Student: The target is a bacterial PIN domain-containing protein: MAFLLDSNIIIYSYSSEYEYLRALIVDESCIVSEISRVEVLGYHKLKKEEEKYVKDVFKYAPIIVPDEDVFDRAIEIRKKYNLKLGDSLIAATASVHDLEIYTRNLGDFERVIGLKCFNPIH
The starting design is a 92-residue minibinder: MSRVEKLLEQLKKADPEEWFNTMKRFILYLGLRHPSYVDEIRDDVQLALNLVVESDKLTDSDRVELLEMMYKLLPAFRDEVREKLEIFRKRQ

The predicted pose of the binder on its target:
Amino acid sequence: MAFLLDSNIIIYSYSSEYEYLRALIVDESCIVSEISRVEVLGYHKLKKEEEKYVKDVFKYAPIIVPDEDVFDRAIEIRKKYNLKLGDSLIAATASVHDLEIYTRNLGDFERVIGLKCFNPIH
Amino acid sequence: MSRVEKLLEQLKKADPEEWFNTMKRFILYLGLRHPSYVDEIRDDVQLALNLVVESDKLTDSDRVELLEMMYKLLPAFRDEVREKLEIFRKRQ
């Protein structure tokens, strides 16, 4: 089953402590979202070396551009579950594309009925 | 099974599109490693370079794309990568 990385998993994978997460980024089932590209590269405290790393991830990893179906689903999710905008868009992307979400924040995503979630961090 | 062993097994079974994408993921993996790992990945980088140069599954345009990726992501190996890249650019 294909999986979608939550934005924070991509950030964590930069650090040597979580280097094992880099295997997820290059997994044949891994997909990232343009929404995560905005969240990660748009962060005002992003360090120069982190920025270079995540630019390379988003350049070469398979990436989904959200469409009208994703935005419509995100509106439903956000209204029903009161998730933050970014989380609603990520959940909607996973829902529309039948993806499992890899995230540290199981508490928010597990509330969405029918959504499969996994925490890859130990 | 090591990542190299997994790579070689996957490449053996791959059609041209799968071959290209599998090699691209491997190059990305090598390029995402911290620069302090240069000595640890040297043999793997040489293997990847040889596979890209010699594969009968790639067009010259595909070779250039993968070599340009290696050039960008693997600065410690740029001289050798550039040498191969120039060969295939002349053929285009």
């Amino acid at each position: 089953m294909a999986f979608l990385l939550d934005s924070n998993i991509i950030i964590y994978s930069y650090s040597s402590e979580y280097e094992y997460l880099r295997a997820l980024i290059v997994d044949e089932s891994c997909i990232v979202s343009e929404i995560s590209r905005v969240e990660v590269l748009g962060y005002h405290k992003l360090k120069k070396e982190e920025e270079k790393y995540v630019k390379d991830v988003f350049k070469y990893a398979p990436i989904i551009v959200p469409d009208e179906d994703v935005f419509d689903r995100a509106i439903e999710i956000r209204k029903k579950y009161n998730l933050k905008l970014g989380d609603s868009l990520i959940a909607a992307t996973a829902s529309v594309h039948d993806l499992e979400i890899y995230t540290r924040n199981l508490g928010d995503f597990e509330r969405v009925i029918g959504l499969k979630c996994f925490n890859p961090i130990h | 099974m090591s990542r190299v062993e997994k790579l070689l097994e996957q490449l053996k079974k791959a059609d041209p599109e799968e071959w290209f994408n599998t090699m691209k993921r491997f190059i990305l993996y090598l390029g995402l490693r911290h620069p302090s790992y240069v000595d640890e990945i040297r043999d793997d980088v040489q293997l990847a370079l040889n596979l890209v140069v010699e594969s009968d599954k790639l067009t010259d345009s595909d070779r250039v794309e993968l070599l340009e990726m290696m050039y960008k992501l693997l600065p410690a190996f740029r001289d050798e990568v550039r040498e191969k890249l120039e060969i295939f650019r002349k053929r285009q």
Which site does it cover?

Tutor: A mostly helical surface, where the target's V26, Y53, V57 and Y60 lie among charged residues such as E19, R22, E28 and D56. Binder helices 2 and 4 face it. All structures and outcomes here are computed, not measured, and real binding may differ. Each trial builds on the best design so far, the reference, and is compared with it.

Student: Binder K72, on helix 4, forms a salt bridge with target D56. Does K72D send binding up, down or leave it flat?

Tutor: Up, in the prediction, so it enters the reference. D72 forms a salt bridge with target K59 and a hydrogen bond to Y60, which apparently outweigh the like charge of nearby D56.

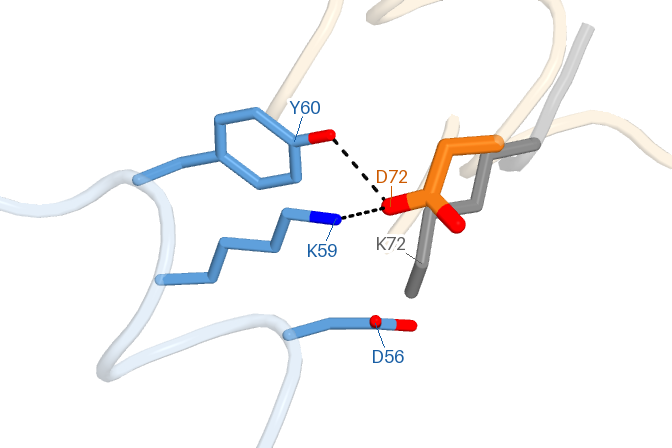
K72D with target D56, K59 and Y60, the old side chain in gray, the new in orange and target residues in blue. Only one of the repeated predictions is pictured each time, with dashes for its possible hydrogen bonds; the description keeps to bonds found in a majority of the models.

Student: On helix 2, binder R25 and Y29 both touch target V26, and R25 pairs with target E28. How does R25E/Y29R affect affinity?

Tutor: Predicted affinity falls sharply, with no reliable placement of the binder. Glutamate may repel target E28, though either substitution could be responsible.

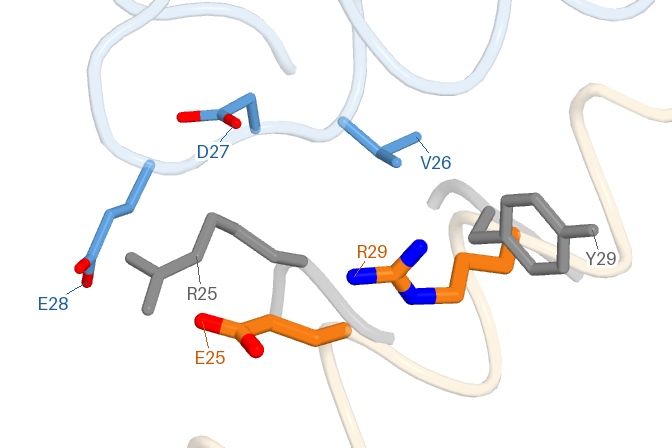
R25E/Y29R with target V26, D27 and E28.

Student: Binder L32 touches target Y53 and V57 and makes a backbone hydrogen bond to R22; binder L73 rests against target D56 and Y60. Does L32E/L73V gain affinity?

Tutor: No, a large loss is predicted, and the complex becomes uncertain. A charge among hydrophobic neighbours at binder position 32 is a plausible cause, but this pair cannot establish that.

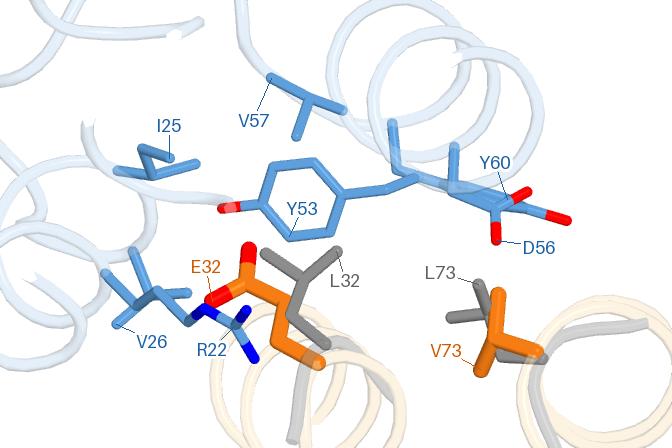
L32E/L73V laid onto the reference pose, with target Y53, D56, V57 and Y60.

Student: Up, down or flat for L73H, replacing that same leucine against target D56 and Y60?

Tutor: Predicted binding goes down. H73 hydrogen bonds to D56, but the binder shifts. Its R3 reaches target V26 and Y60, while its R25 loses the E28 salt bridge and its L28 leaves V26, probably a poor exchange.

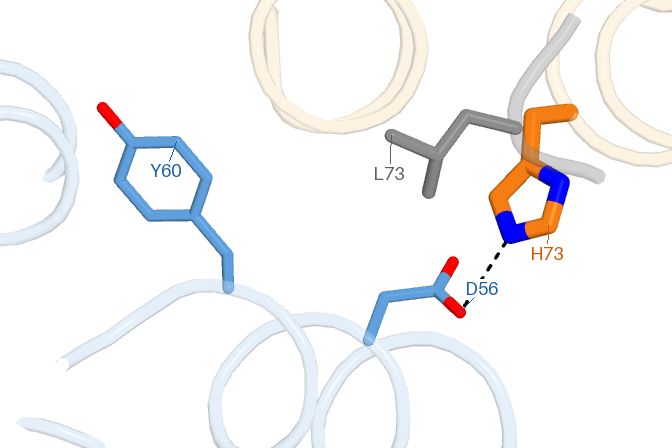
L73H with target D56 and Y60.

Student: Binder L28 lies against target V26 and Y60. What is the effect of L28H?

Tutor: Modelled affinity decreases greatly, and no dependable arrangement emerges. A polar ring probably suits these hydrophobic neighbours less well than leucine.

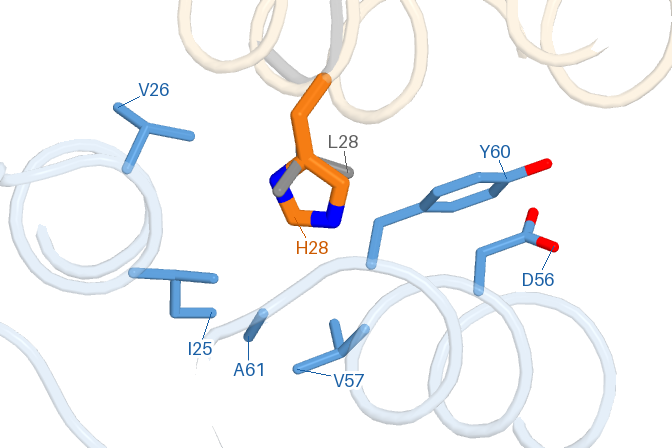
L28H laid onto the reference pose, with target V26, V57 and Y60.

Student: Binder R33 forms a salt bridge with target E19, while S36, in a binder loop, has no steady partner. Does R33Q/S36F improve affinity?

Tutor: Yes, predicted affinity improves greatly, and both join the reference. Q33 hydrogen bonds to target R22, and F36 lies against target Y14 and R22. Binder Y29 also meets R22, while L32 loses its backbone bond there. The added ring plausibly buries more surface, but neither substitution can be credited separately.

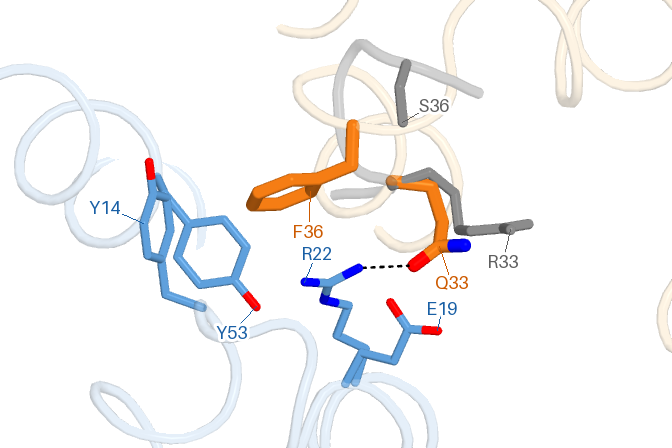
R33Q/S36F with target Y14, E19, R22 and Y53.

Student: Binder L32 now sits among target R22, I25, Y53 and V57. Is L32D up, down or flat?

Tutor: Far down in the prediction, with no trustworthy pose. Burying a short, charged side chain in this largely hydrophobic patch is probably costly, even with R22 nearby.

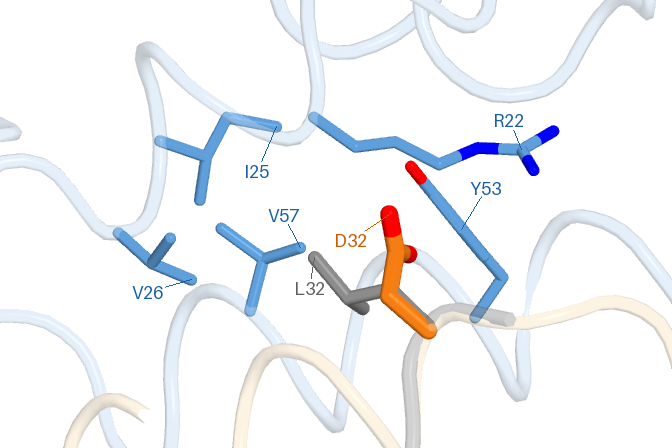
L32D laid onto the reference pose, with target R22, I25, Y53 and V57.

Student: Evaluate R25E/L32R, which replaces that leucine and the binder arginine paired with target E28.

Tutor: Expected affinity drops steeply, and the binder has no clear placement. Charge repulsion at its position 25 and charge burial at 32 could both contribute.

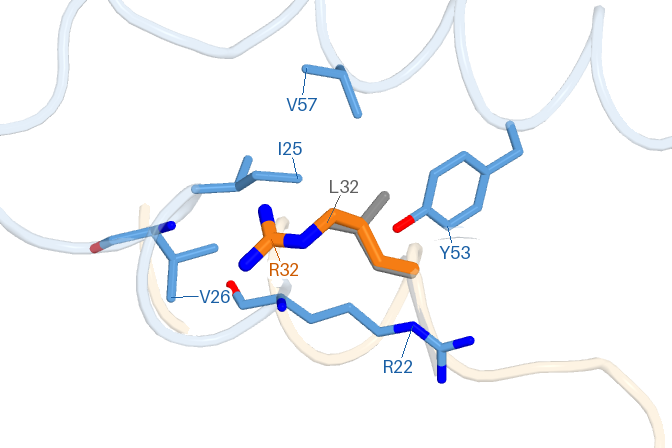
L32R from R25E/L32R, laid onto the reference pose, with target R22, I25, Y53 and V57.

Student: Binder L73 contacts target D56 and Y60. Is L73V alone a gain-of-affinity substitution?

Tutor: Yes, computed affinity improves, making this the reference. V73 keeps both contacts, binder L28 reaches target D56, and binder D72 adds packing against Y60 and a backbone hydrogen bond to target K52. The smaller side chain may let its neighbours settle closer. This also points to L32E as the likelier problem in the earlier pair.

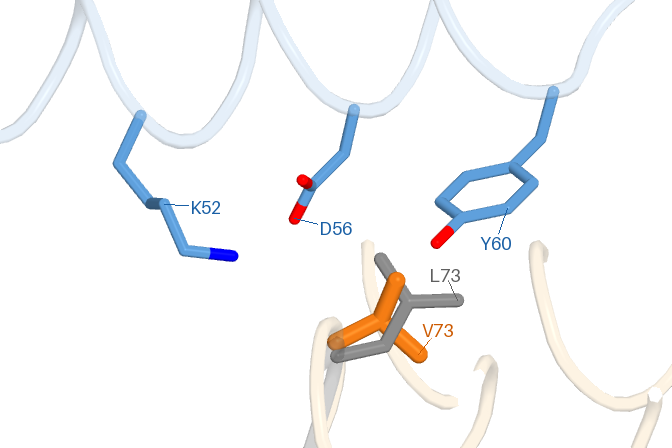
L73V with target K52, D56 and Y60.

Student: Binder L28 touches target V26, D56 and Y60, and binder Y29 touches target R22 and V26. Which way does L28V/Y29D move binding?

Tutor: Steeply down, by prediction, leaving the pose unresolved. Both side chains get smaller and one gains a charge, so packing around target V26 probably suffers.

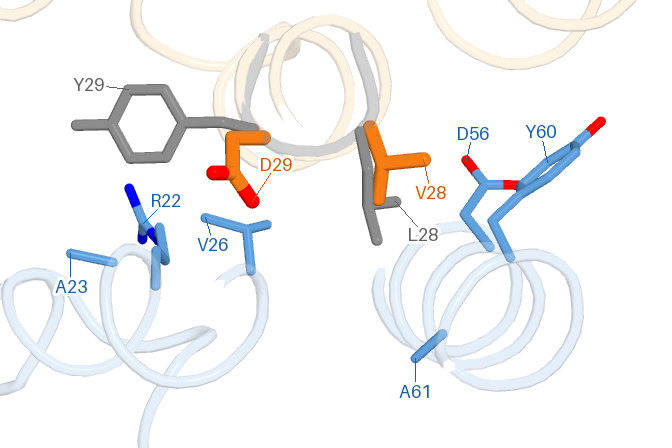
L28V/Y29D laid onto the reference pose, with target R22, V26, D56 and Y60.

Student: Binder E18, on helix 2, has no lasting target contact. What does E18R do to affinity?

Tutor: No discernible effect is predicted, so the reference stays. Arginine finds no steady partner either, which probably explains why reversing the charge matters so little.

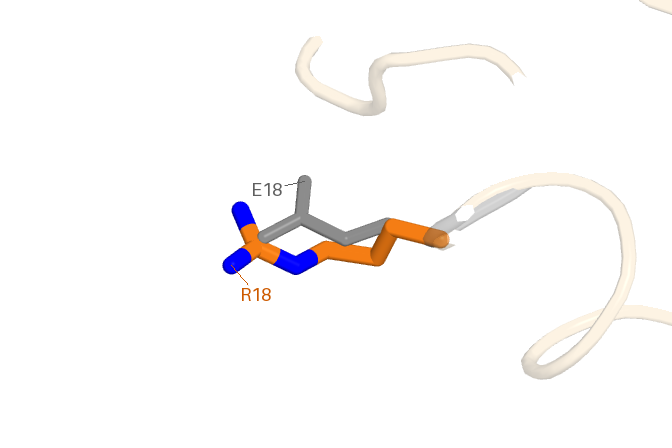
E18R, with no target residue close enough to draw.

Student: Binder V73 rests against target D56 and Y60. Does V73R gain affinity?

Tutor: No, it greatly reduces predicted affinity. R73 forms a salt bridge with D56 but sits near the target's positive K59. The binder shifts, and although its R3 and K6 find partners, its R25 loses packing against target V26 and E28. The long side chain seems to disrupt the wider fit.

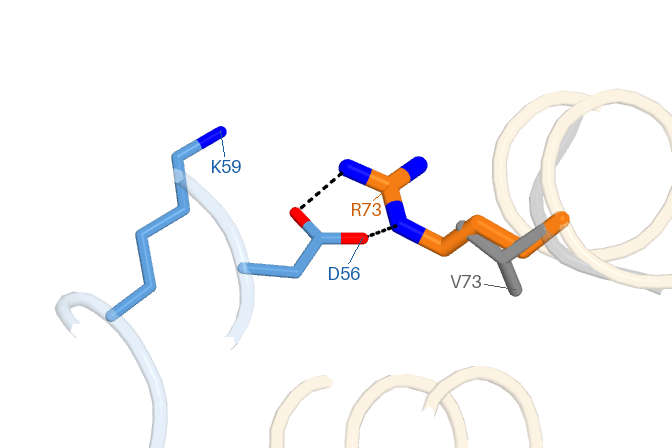
V73R with target D56 and K59, the old binder laid onto the new pose.

Student: And V73T, at that same contact with target D56 and Y60: up, down or flat?

Tutor: Flat, as modelled, so valine stays. T73 keeps both contacts, and binder L28 additionally touches target A61. Threonine is shaped much like valine, suggesting that compactness matters more here than strict hydrophobicity.

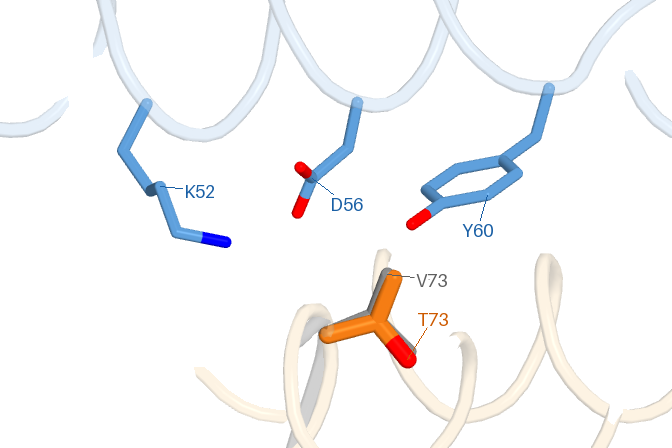
V73T with target K52, D56 and Y60.

Student: P35, in the binder loop, only grazes target Y53. Evaluate P35Y.

Tutor: Predicted affinity is about the same, and the reference keeps proline. Y35 contacts target Y14, K52 and Y53, and binder F36 reaches target S15, while binder K24 loses target Y60. The contacts do not clearly explain why the extra packing brings no gain.

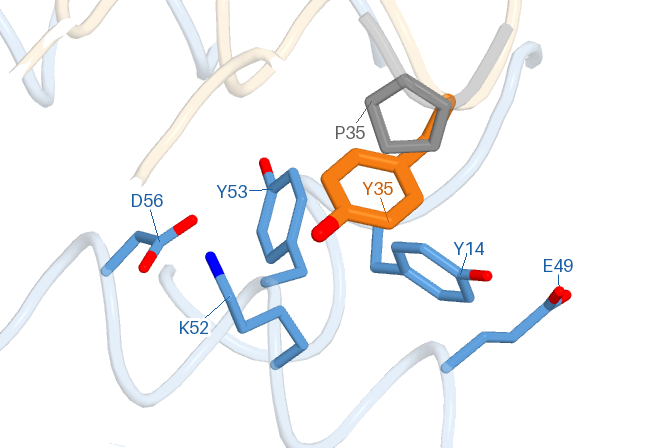
P35Y with target Y14, K52 and Y53.

Student: Binder R25 meets target V26 and E28, and binder L32 meets target R22, I25, Y53 and V57. Is R25N/L32F a gain?

Tutor: No, expected affinity is far lower, with no convincing complex. Asparagine cannot keep the salt bridge, and phenylalanine may be too bulky, but their effects cannot be separated.

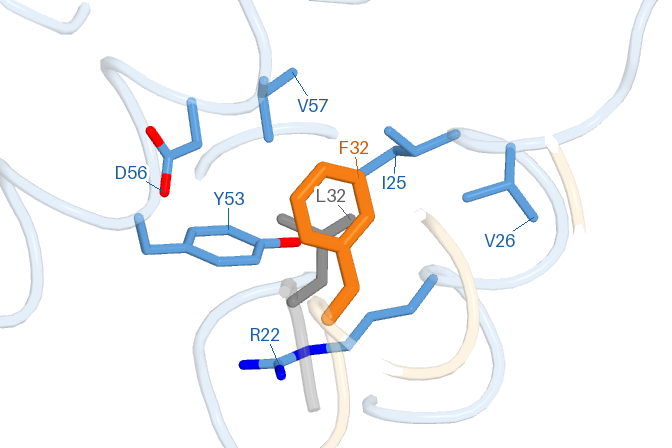
L32F from R25N/L32F, with target R22, I25, Y53 and V57.

Student: Y29L/L32I replaces that leucine and the binder tyrosine against target R22 and V26. Up, down or flat?

Tutor: Predicted binding is far down. In a shifted pose, L29 touches target V26 and Y60, while I32 touches target I25, V26, V57 and Y60 and makes a backbone hydrogen bond to R22, but leaves Y53. Binder R25 loses its packing on V26 and E28. Shape seems to matter even when side chains remain hydrophobic.

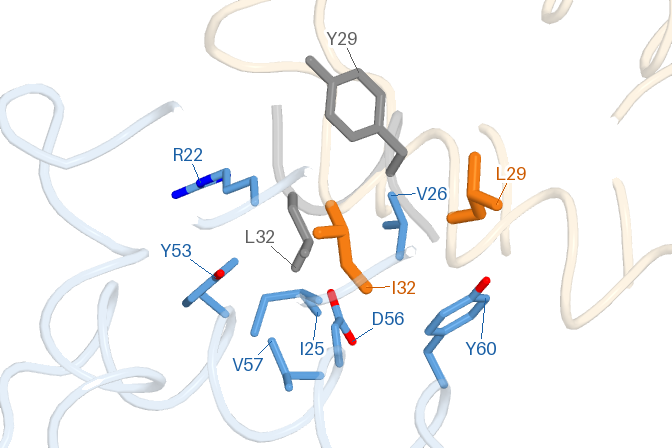
Y29L/L32I with target R22, I25, V26, Y53, V57 and Y60.

Student: What is the effect of Y29V alone, at that contact with target R22 and V26?

Tutor: Computed affinity decreases greatly. V29 keeps V26 but loses R22, and binder K24, R25 and L28 lose contact with target Y60, V26 and D56, respectively. Tyrosine's reach probably helps seat the whole helix.

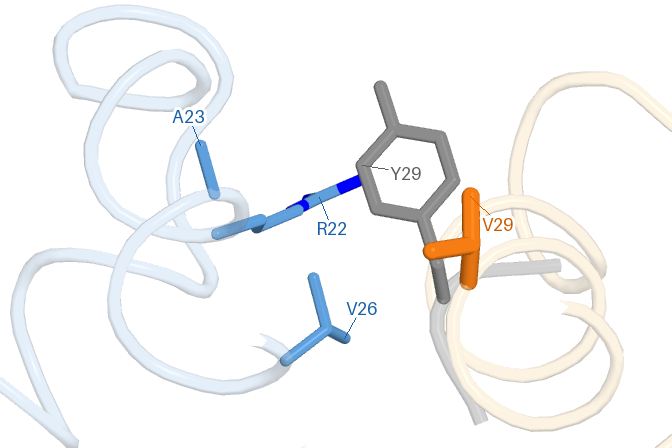
Y29V with target R22, A23 and V26.

Student: Binder R25 touches target V26 and pairs with E28; binder Q33 hydrogen bonds to target R22. Does R25H/Q33Y improve affinity?

Tutor: No, a large reduction is predicted. H25 touches E28 without a salt bridge. Y33 lies against R22 and hydrogen bonds to the backbone of target E19, but binder Y29 loses R22. The missing charge pair and rearranged packing may both count.

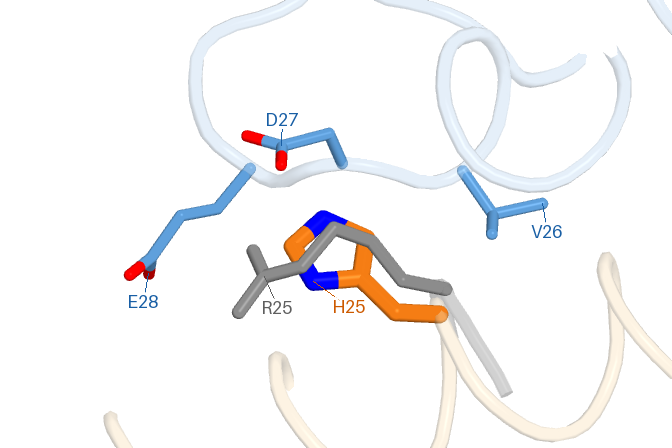
R25H from R25H/Q33Y, with target V26, D27 and E28.

Student: Binder L28 contacts target V26, D56 and Y60, beside binder Y29 on R22 and V26. Is L28E/Y29F up, down or flat?

Tutor: Far down, as predicted, and the binder's position is uncertain. Phenylalanine keeps the ring, so the likelier cause is glutamate between hydrophobic residues and the target's acidic D56, though that remains an inference.

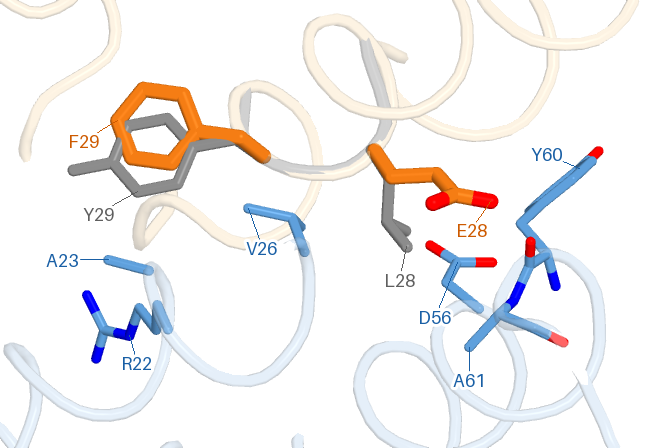
L28E/Y29F laid onto the reference pose, with target R22, V26, D56 and Y60.

Student: Which design ranks best overall?

Tutor: The one carrying R33Q/S36F/K72D/L73V. It has a confidently modelled interface and far better predicted binding than the start. Its sequence is: MSRVEKLLEQLKKADPEEWFNTMKRFILYLGLQHPFYVDEIRDDVQLALNLVVESDKLTDSDRVELLEMMYDVLPAFRDEVREKLEIFRKRQ

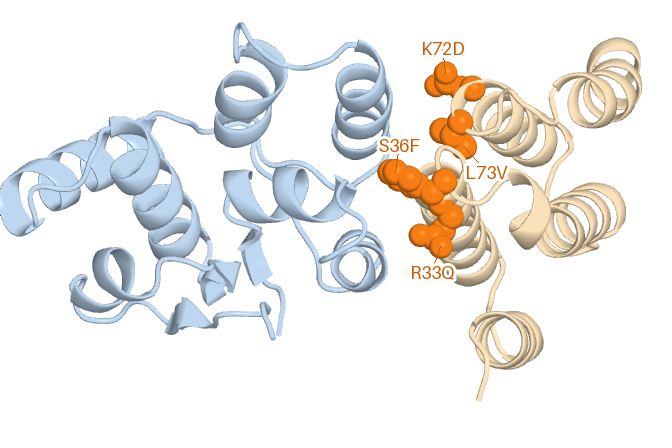
The final complex, target in pale blue and binder in pale orange, with side chains that differ from the start as orange spheres.

Student: What does this target want from a binder?

Tutor: The predictions favor a closely fitted helix 2, with leucine at 28 against target V26 and Y60, tyrosine at 29 across R22 and V26, and leucine at 32 against I25, Y53 and V57. Arginine at binder position 25 supplies the partner for target E28.

Around that core, they favor glutamine at 33 together with phenylalanine at 36, near target R22 and Y14. On helix 4, they prefer aspartate at 72 for target K59 and Y60, and a compact valine or threonine at 73.

They disfavor polar or charged replacements at binder positions 28 and 32, a small side chain at 29, and histidine or arginine at 73. Every variant lacking R25 also fares poorly, though each carries a second substitution. An added salt bridge or hydrogen bond is not expected to help if it displaces the core.